Client: My target is the flagellar protein FlbD: MIAVTRRNGTCFALNPDLIERVEATPDTVITLVGGTRYVVTESVEQVVAEVRDFRAAVISAADFVQHSPSQRAGLHAVRDSDI

My starting binder is this nanobody: DVQLVESGGGLVQAGGSLRVSCAASGRTAIIAFTGWFRQAPGKEREFVAAIDLVNDRTYYADSVKGRFTISRDSAKNTVYLQMNSLKPEDTAVYYCAAISRFAVIVEIGSTDWTYWGQGTQVTVSS

Here is the predicted structure of the unmutated complex.
């Protein structure tokens, strides 16, 4: 989730995976894949940065779990019947 | 499946302090925000405080700013609400709540949160 602010100061947690587009006209408008639109006080650049930082945090968390001492890279067998 | 369990409620004198805790269990990795709401008898449930579990950003209702502090212990999957300078008006059932990372959009101050605890009673005597 990323945090965005409406013009009235109300703060929202928004799922960035559902963002279709972000545009300035002249206010920043976030359009979701369902067609719903939200006018926010953040700039387009700020929204892009929040989405990037969120996705970077997700990747870092996944990489840490994979490289933890209890989860060494190991051998595994893939059976033809399981594919 | 996320379960939230509040603890630490009780009776305290006005001007006193109390810390309530919210322990999360189950699929806790899907929690994006954890927060506190409260409901006094005959009133609507109201937002108290929230914490973003990605960046530790905090949010407070105006009525509690400067008196209450939300924090977390990620090792214990626990969120705390430290309540200082308590007033009789703070008497309520305090609910822990969480926003799922799979939610579409949630107004942080609204009651449209994904998961809710059972509540813990906080009573401030005059």
């Amino acid at each position: 989730m990323i945090a965005v602010t409406r013009r009235n100061g109300t703060c929202f947690a928004l799922n960035p995976d559902l963002i279709e587009r972000v545009e300035a006209t002249p206010d920043t408008v976030i359009t979701l894949v369902g067609g719903t639109r939200y006018v926010v006080t953040e700039s387009v650049e700020q929204v892009v940065a929040e989405v990037r930082d969120f996705r970077a945090a997700v990747i870092s968390a996944a990489d840490f779990v994979q490289h933890s001492p209890s989860q060494r890279a190991g051998l595994h067998a893939v059976r033809d019947s399981d594919i | 499946d996320v379960q939230l369990v509040e603890s630490g409620g009780g009776l305290v004198q006005a001007g006193g302090s109390l810390r309530v805790s919210c322990a999360a269990s189950g699929r806790t990795a899907i929690i994006a925000f954890t927060g506190w709401f409260r409901q006094a008898p005959g009133k609507e449930r109201e937002f108290v405080a929230a914490i973003d579990l990605v960046n530790d950003r905090t949010y407070y209702a105006d009525s509690v700013k400067g008196r209450f502090t939300i924090s977390r212990d990620s090792a214990k999957n626990t969120v705390y609400l430290q309540m200082n300078s308590l007033k009789p008006e703070d008497t309520a059932v305090y609910y822990c709540a969480a926003i799922s990372r799979f939610a579409v959009i949630v107004e942080i101050g609204s009651t449209d949160w994904t998961y809710w605890g059972q509540g813990t009673q906080v009573t401030v005597s005059s």

Where do they meet?

Consultant: The binder's CDR3 runs along a target strand, making backbone hydrogen bonds with target Cys11, Ala13 and Asn15. CDR1 rests against target Met1 and Ala13, while CDR2 reaches Cys11 and the helix carrying Phe54. Numbering is sequential along each chain, with no antibody scheme. The structures are computed, so every effect on binding is a prediction rather than a measurement.

Client: In the binder's CDR3, Phe102 grazes target Asn15. What happens to binding with phenylalanine 102 to histidine?

Consultant: It is predicted to stay put. Histidine also just brushes Asn15, so neither ring seems to contribute much.

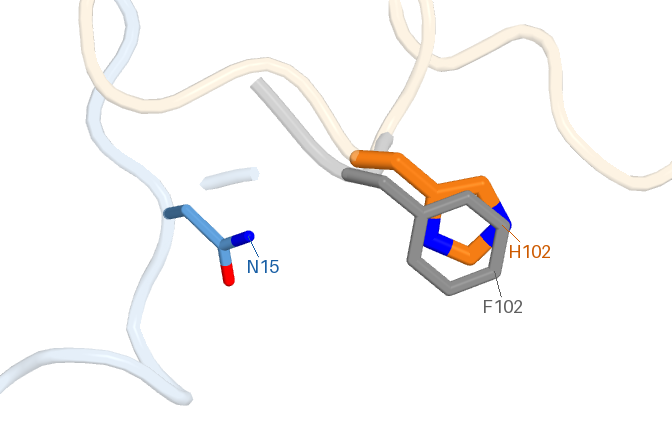
Phenylalanine 102 to histidine near target Asn15, with the old side chain gray, the new one orange and target residues blue. Each close-up shows one of several predicted models, with close polar atoms joined by dashes; some don't hold up in repeat predictions, and the text doesn't count them.

Client: Arg57 in CDR2 lightly touches target Ala3. Does arginine 57 to lysine strengthen binding?

Consultant: No, predicted binding stays about the same. Lysine finds no lasting contact, but there is apparently little to lose.

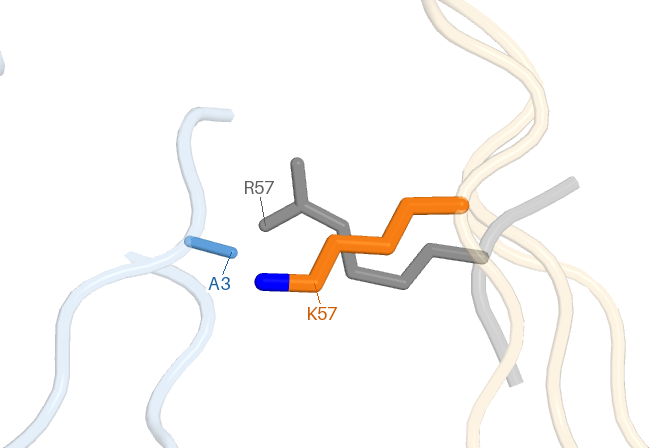
Arginine 57 to lysine near target Ala3.

Client: Arg101 in CDR3 skims target Met1, Asn15 and Val58. Does arginine 101 to isoleucine strengthen the binder's hold?

Consultant: Yes, the predicted hold is far stronger, and this mutant becomes the working design. Ile101 packs against target Phe54, a hydrophobic surface that probably suits it better than a charged side chain. Binder Phe33 gains packing with target Met1 and Ala3, and binder Ala103 with Met1, although binder Glu107 stops resting on target Thr10 and Phe12.

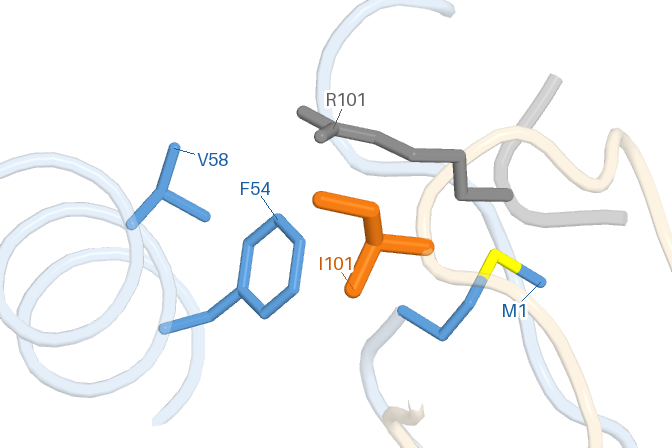
Arginine 101 to isoleucine with target Met1, Phe54 and Val58.

Client: Ala103 in CDR3 now lies against target Met1, and its backbone hydrogen bonds to Asn15. What happens with alanine 103 to glutamine?

Consultant: Predicted binding drops sharply. Both contacts survive, but binder Ile105 loses its packing against target Leu14. The extra bulk may nudge the loop out of place.

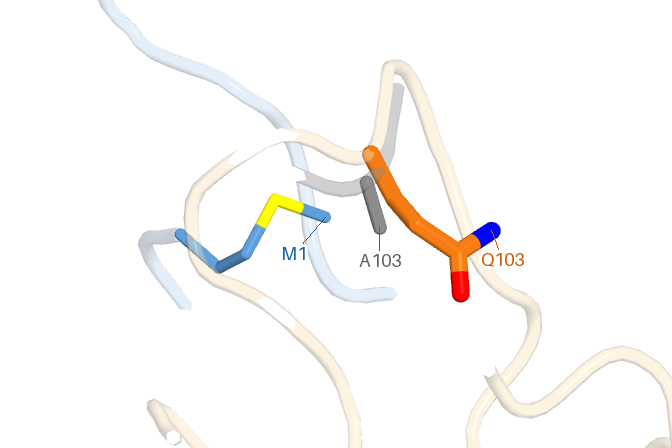
Alanine 103 to glutamine beside target Met1.

Client: Phe33 in CDR1 covers target Met1, Ala3 and Ala13. Does phenylalanine 33 to aspartate strengthen binding?

Consultant: No, modelled binding gets far weaker. Aspartate only grazes Met1, the binder shifts, and its Ile101 and Ala103 lose their packing with target Phe54 and Met1, respectively. A small, charged group is probably a poor cover for this nonpolar patch.

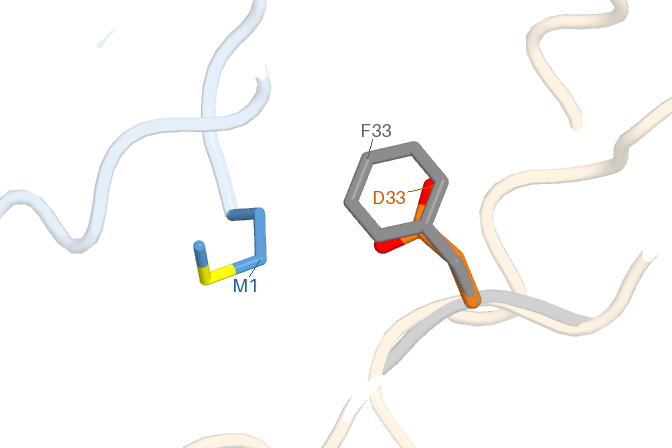
Phenylalanine 33 to aspartate near target Met1, with the old binder laid onto the new pose.

Client: In the working design, CDR3's Glu107 forms a salt bridge with target Arg6. Does glutamate 107 to aspartate tighten the hold?

Consultant: No, the hold is expected to weaken. The salt bridge remains, so the contacts don't explain the loss, though a shorter side chain might reach Arg6 less comfortably.

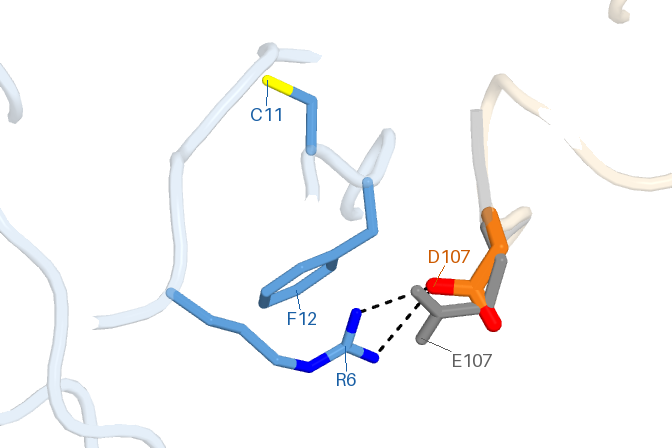
Glutamate 107 to aspartate with target Arg6, Cys11 and Phe12.

Client: Tyr59 in CDR2 leans on target Cys11. What happens to binding with tyrosine 59 to phenylalanine?

Consultant: It is predicted to go up, and Phe59 joins Ile101 in the working design. The ring now contacts target Ala3 as well as Cys11. Shedding the hydroxyl probably lets it settle against these nonpolar side chains.

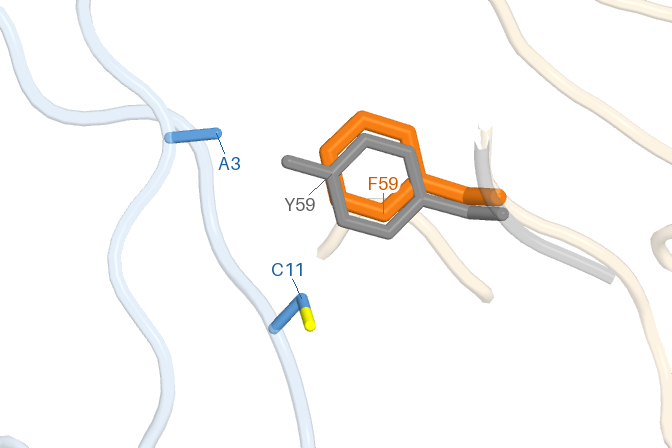
Tyrosine 59 to phenylalanine with target Ala3 and Cys11.

Client: Binder Phe102 still only brushes target Asn15. Does phenylalanine 102 to tyrosine strengthen binding?

Consultant: No, computed binding is about the same. Tyrosine makes the same glancing contact, and its hydroxyl appears to find no partner.

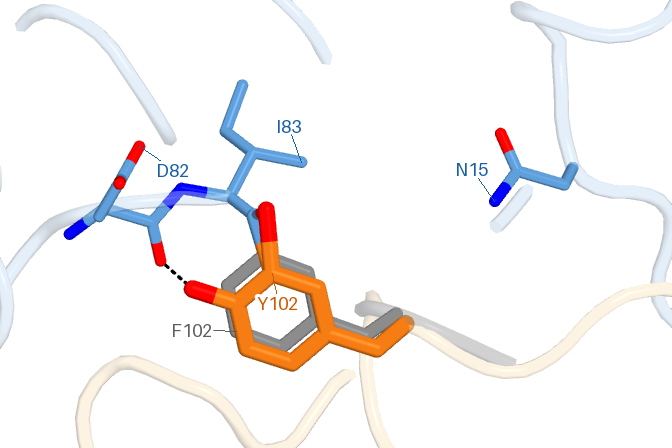
Phenylalanine 102 to tyrosine with target Asn15, Asp82 and Ile83.

Client: Val54 in CDR2 sits against the target helix at Asp53, Phe54 and Ala57. Does valine 54 to isoleucine improve the grip?

Consultant: No, predicted binding gets weaker. Isoleucine touches the same residues, so the cause is unclear. Its extra carbon may crowd a space that valine already fills.

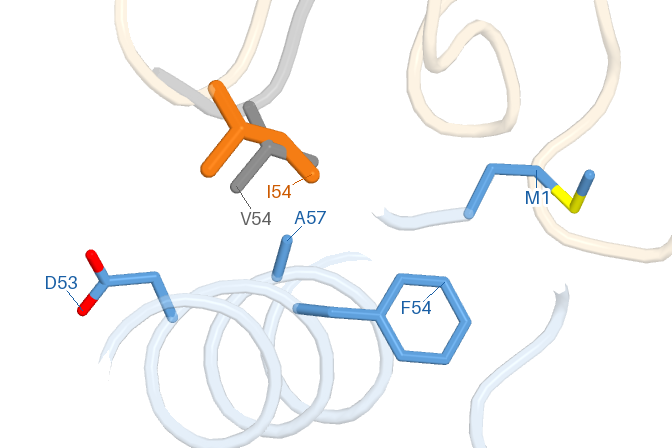
Valine 54 to isoleucine with target Met1, Asp53, Phe54 and Ala57.

Client: Ile108 in CDR3 pairs its backbone with target Cys11 and packs against Cys11 and Phe12. What happens with isoleucine 108 to methionine?

Consultant: Binding is expected to stay put. Methionine keeps those contacts, while binder Ile105 trades target Tyr38 for Leu18. Another sizeable hydrophobic residue seems to serve equally well, and the working design keeps Ile108.

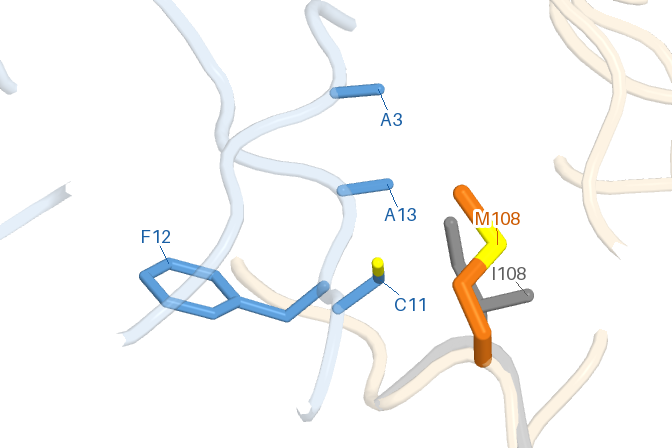
Isoleucine 108 to methionine with target Ala3, Cys11, Phe12 and Ala13.

Client: Ile99 in CDR3 rests on target Met1. Does isoleucine 99 to valine strengthen binding?

Consultant: No, predicted binding is much weaker. Valine still meets Met1, so the contacts don't account for so large a drop. The missing carbon might leave a gap or weaken support for the loop.

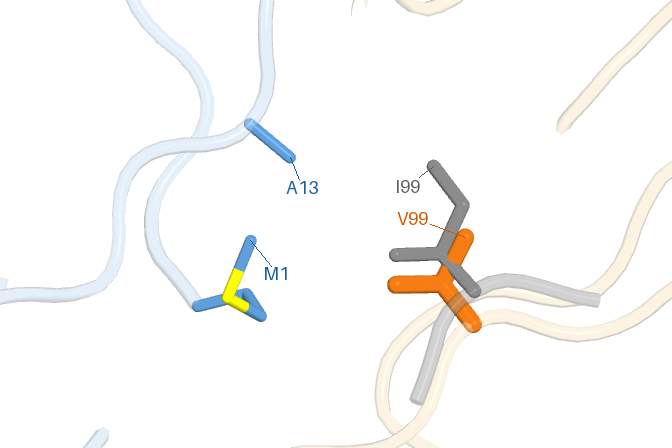
Isoleucine 99 to valine with target Met1 and Ala13.

Client: Back at binder Phe33, over target Met1, Ala3 and Ala13, does phenylalanine 33 to methionine strengthen the hold?

Consultant: No, the modelled hold weakens greatly. Methionine merely skims Ala3, and binder Ile105 loses target Tyr38. Being hydrophobic seems insufficient here without the ring's shape.

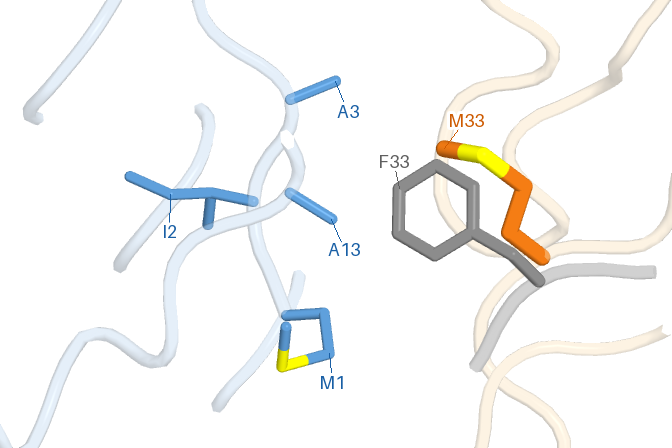
Phenylalanine 33 to methionine with target Met1, Ile2, Ala3 and Ala13.

Client: Val104 in CDR3 pairs backbone to backbone with target Asn15. What happens to binding with valine 104 to lysine?

Consultant: It is predicted to go up, and the working design takes on Lys104. The backbone bond persists, and both Lys104 and its neighbor Ile105 now pack against target Leu18. That packing may explain the gain, since no salt bridge appears.

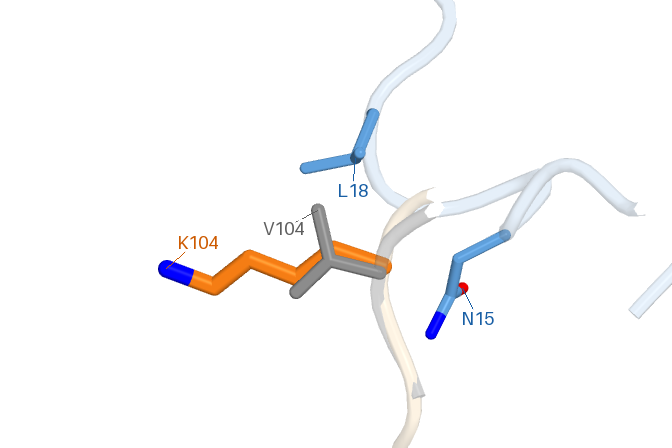
Valine 104 to lysine with target Asn15 and Leu18.

Client: Val106 in CDR3 shares a backbone hydrogen bond with target Ala13. Does valine 106 to histidine strengthen binding?

Consultant: No, computed binding gets far weaker. That bond holds, but binder Ile101 loses a backbone hydrogen bond to target Asn15. Target Glu50 gains a salt bridge with binder Arg57 and escapes the like charge of binder Asp52, yet this doesn't compensate. Valine's preference for strand geometry may help keep CDR3 aligned.

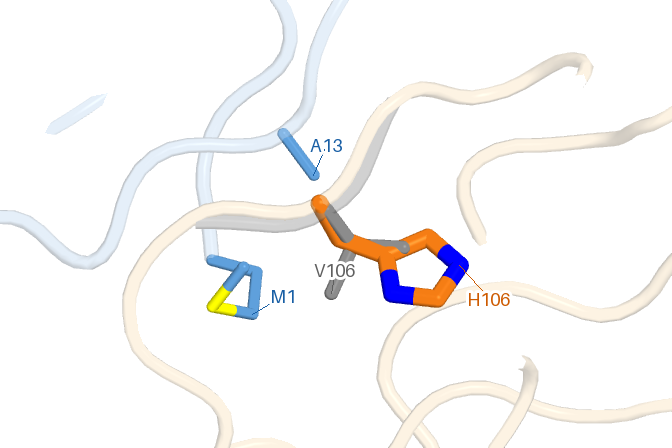
Valine 106 to histidine with target Met1 and Ala13.

Client: With binder Phe33 spanning target Met1, Ala3 and Ala13, does phenylalanine 33 to tryptophan tighten the hold?

Consultant: No, predicted binding falls steeply. Tryptophan retains only Ala3, although binder Ile108 picks up target Ala13 and binder Asp52 no longer sits close to target Glu50. The larger ring probably cannot lie as phenylalanine does.

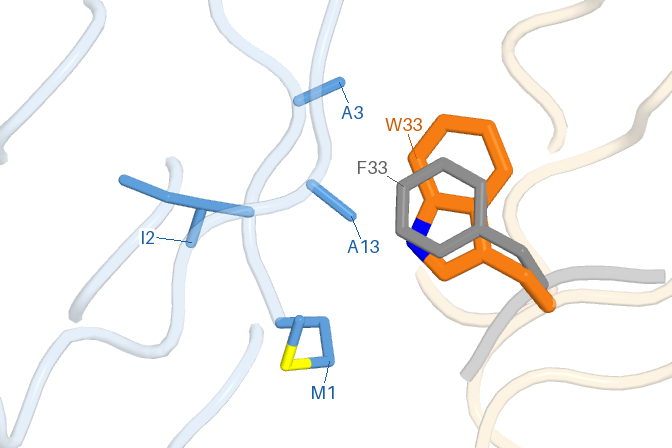
Phenylalanine 33 to tryptophan with target Met1, Ile2, Ala3 and Ala13.

Client: What happens with phenylalanine 102 to leucine, where the binder's ring just grazes target Asn15?

Consultant: Modelled binding stays put. Leucine touches Asn15 just as lightly, again suggesting that this side chain is peripheral.

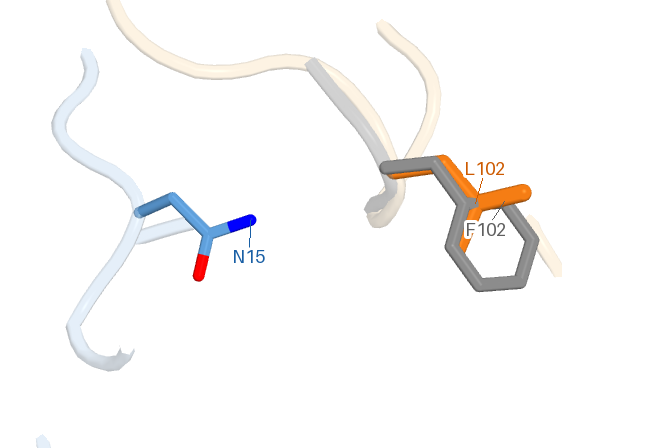
Phenylalanine 102 to leucine near target Asn15.

Client: Binder Ile108 lies against target Cys11 and Phe12. Does isoleucine 108 to threonine strengthen binding?

Consultant: No, binding is predicted to weaken. Threonine keeps the backbone pairing and packing with Cys11 and adds a hydrogen bond to its backbone, but loses Phe12. That hydrophobic loss seems to outweigh the added bond, even with binder Phe33 reaching target Ile2 and binder Arg57 forming a salt bridge with target Glu50.

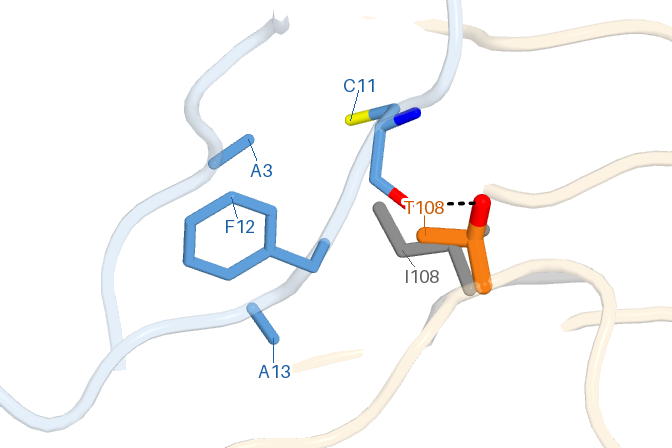
Isoleucine 108 to threonine with target Ala3, Cys11, Phe12 and Ala13.

Client: Binder Lys104 bonds to the backbone of target Asn15 and rests on Leu18. Does lysine 104 to aspartate strengthen the hold?

Consultant: No, predicted binding stays roughly where it was, so Lys104 remains. Aspartate keeps both contacts despite its opposite charge, suggesting that touching Leu18 matters more than the sign of the charge.

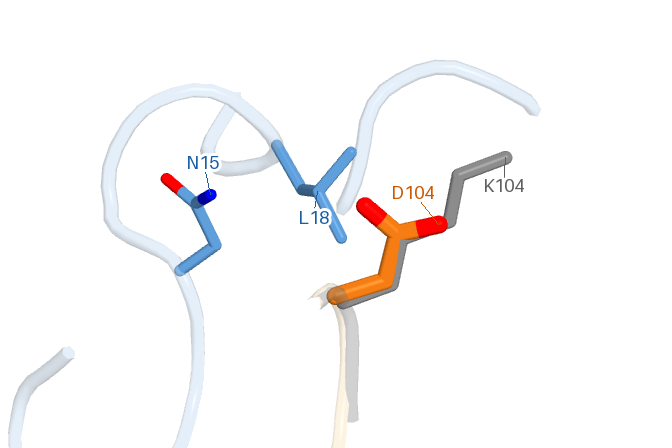
Lysine 104 to aspartate with target Asn15 and Leu18.

Client: Which design comes out best overall?

Consultant: The working design with three substitutions: arginine 101 to isoleucine, tyrosine 59 to phenylalanine and valine 104 to lysine. Its interface is modelled with confidence, and it is predicted to bind far better than the start. Its sequence is: DVQLVESGGGLVQAGGSLRVSCAASGRTAIIAFTGWFRQAPGKEREFVAAIDLVNDRTFYADSVKGRFTISRDSAKNTVYLQMNSLKPEDTAVYYCAAISIFAKIVEIGSTDWTYWGQGTQVTVSS

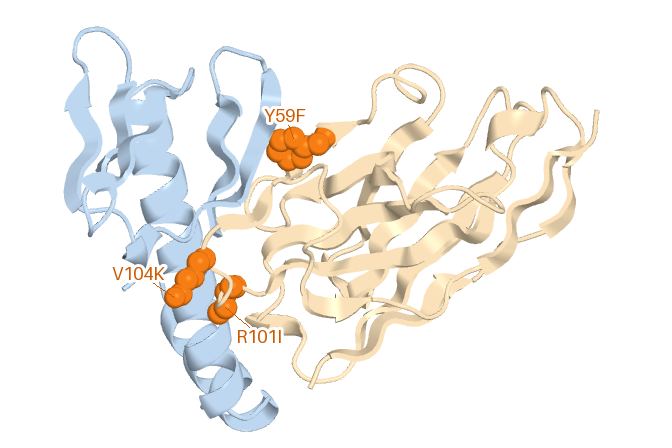
The final complex, with the target pale blue, the binder pale orange and side chains that differ from the start as orange spheres.

Client: So what does this target want from a binder?

Consultant: The predictions favor a CDR3 whose backbone pairs with target Asn15, Ala13 and Cys11 through binder positions 104, 106 and 108, surrounded by closely fitted nonpolar side chains. On the binder, that means Phe33 over target Met1, Ala3 and Ala13, Ile101 against target Phe54, and Phe59 against target Ala3 and Cys11. Binder Ile105 covers target Phe12, Leu14, Leu18 and Tyr38, though no mutant tests it. Position 108 does best with isoleucine or methionine reaching Phe12, while 104 accepts lysine or aspartate against Leu18.

They also favor keeping binder Val54, Ile99, Ala103, Val106 and the Glu107 that bridges to target Arg6, since even one carbon can matter. Position 102 is tolerant, and 57 accepts lysine. They argue against replacing Phe33, adding bulk at 103 or 106, putting arginine at 101, or trading hydrophobic packing at 108 for a hydrogen bond.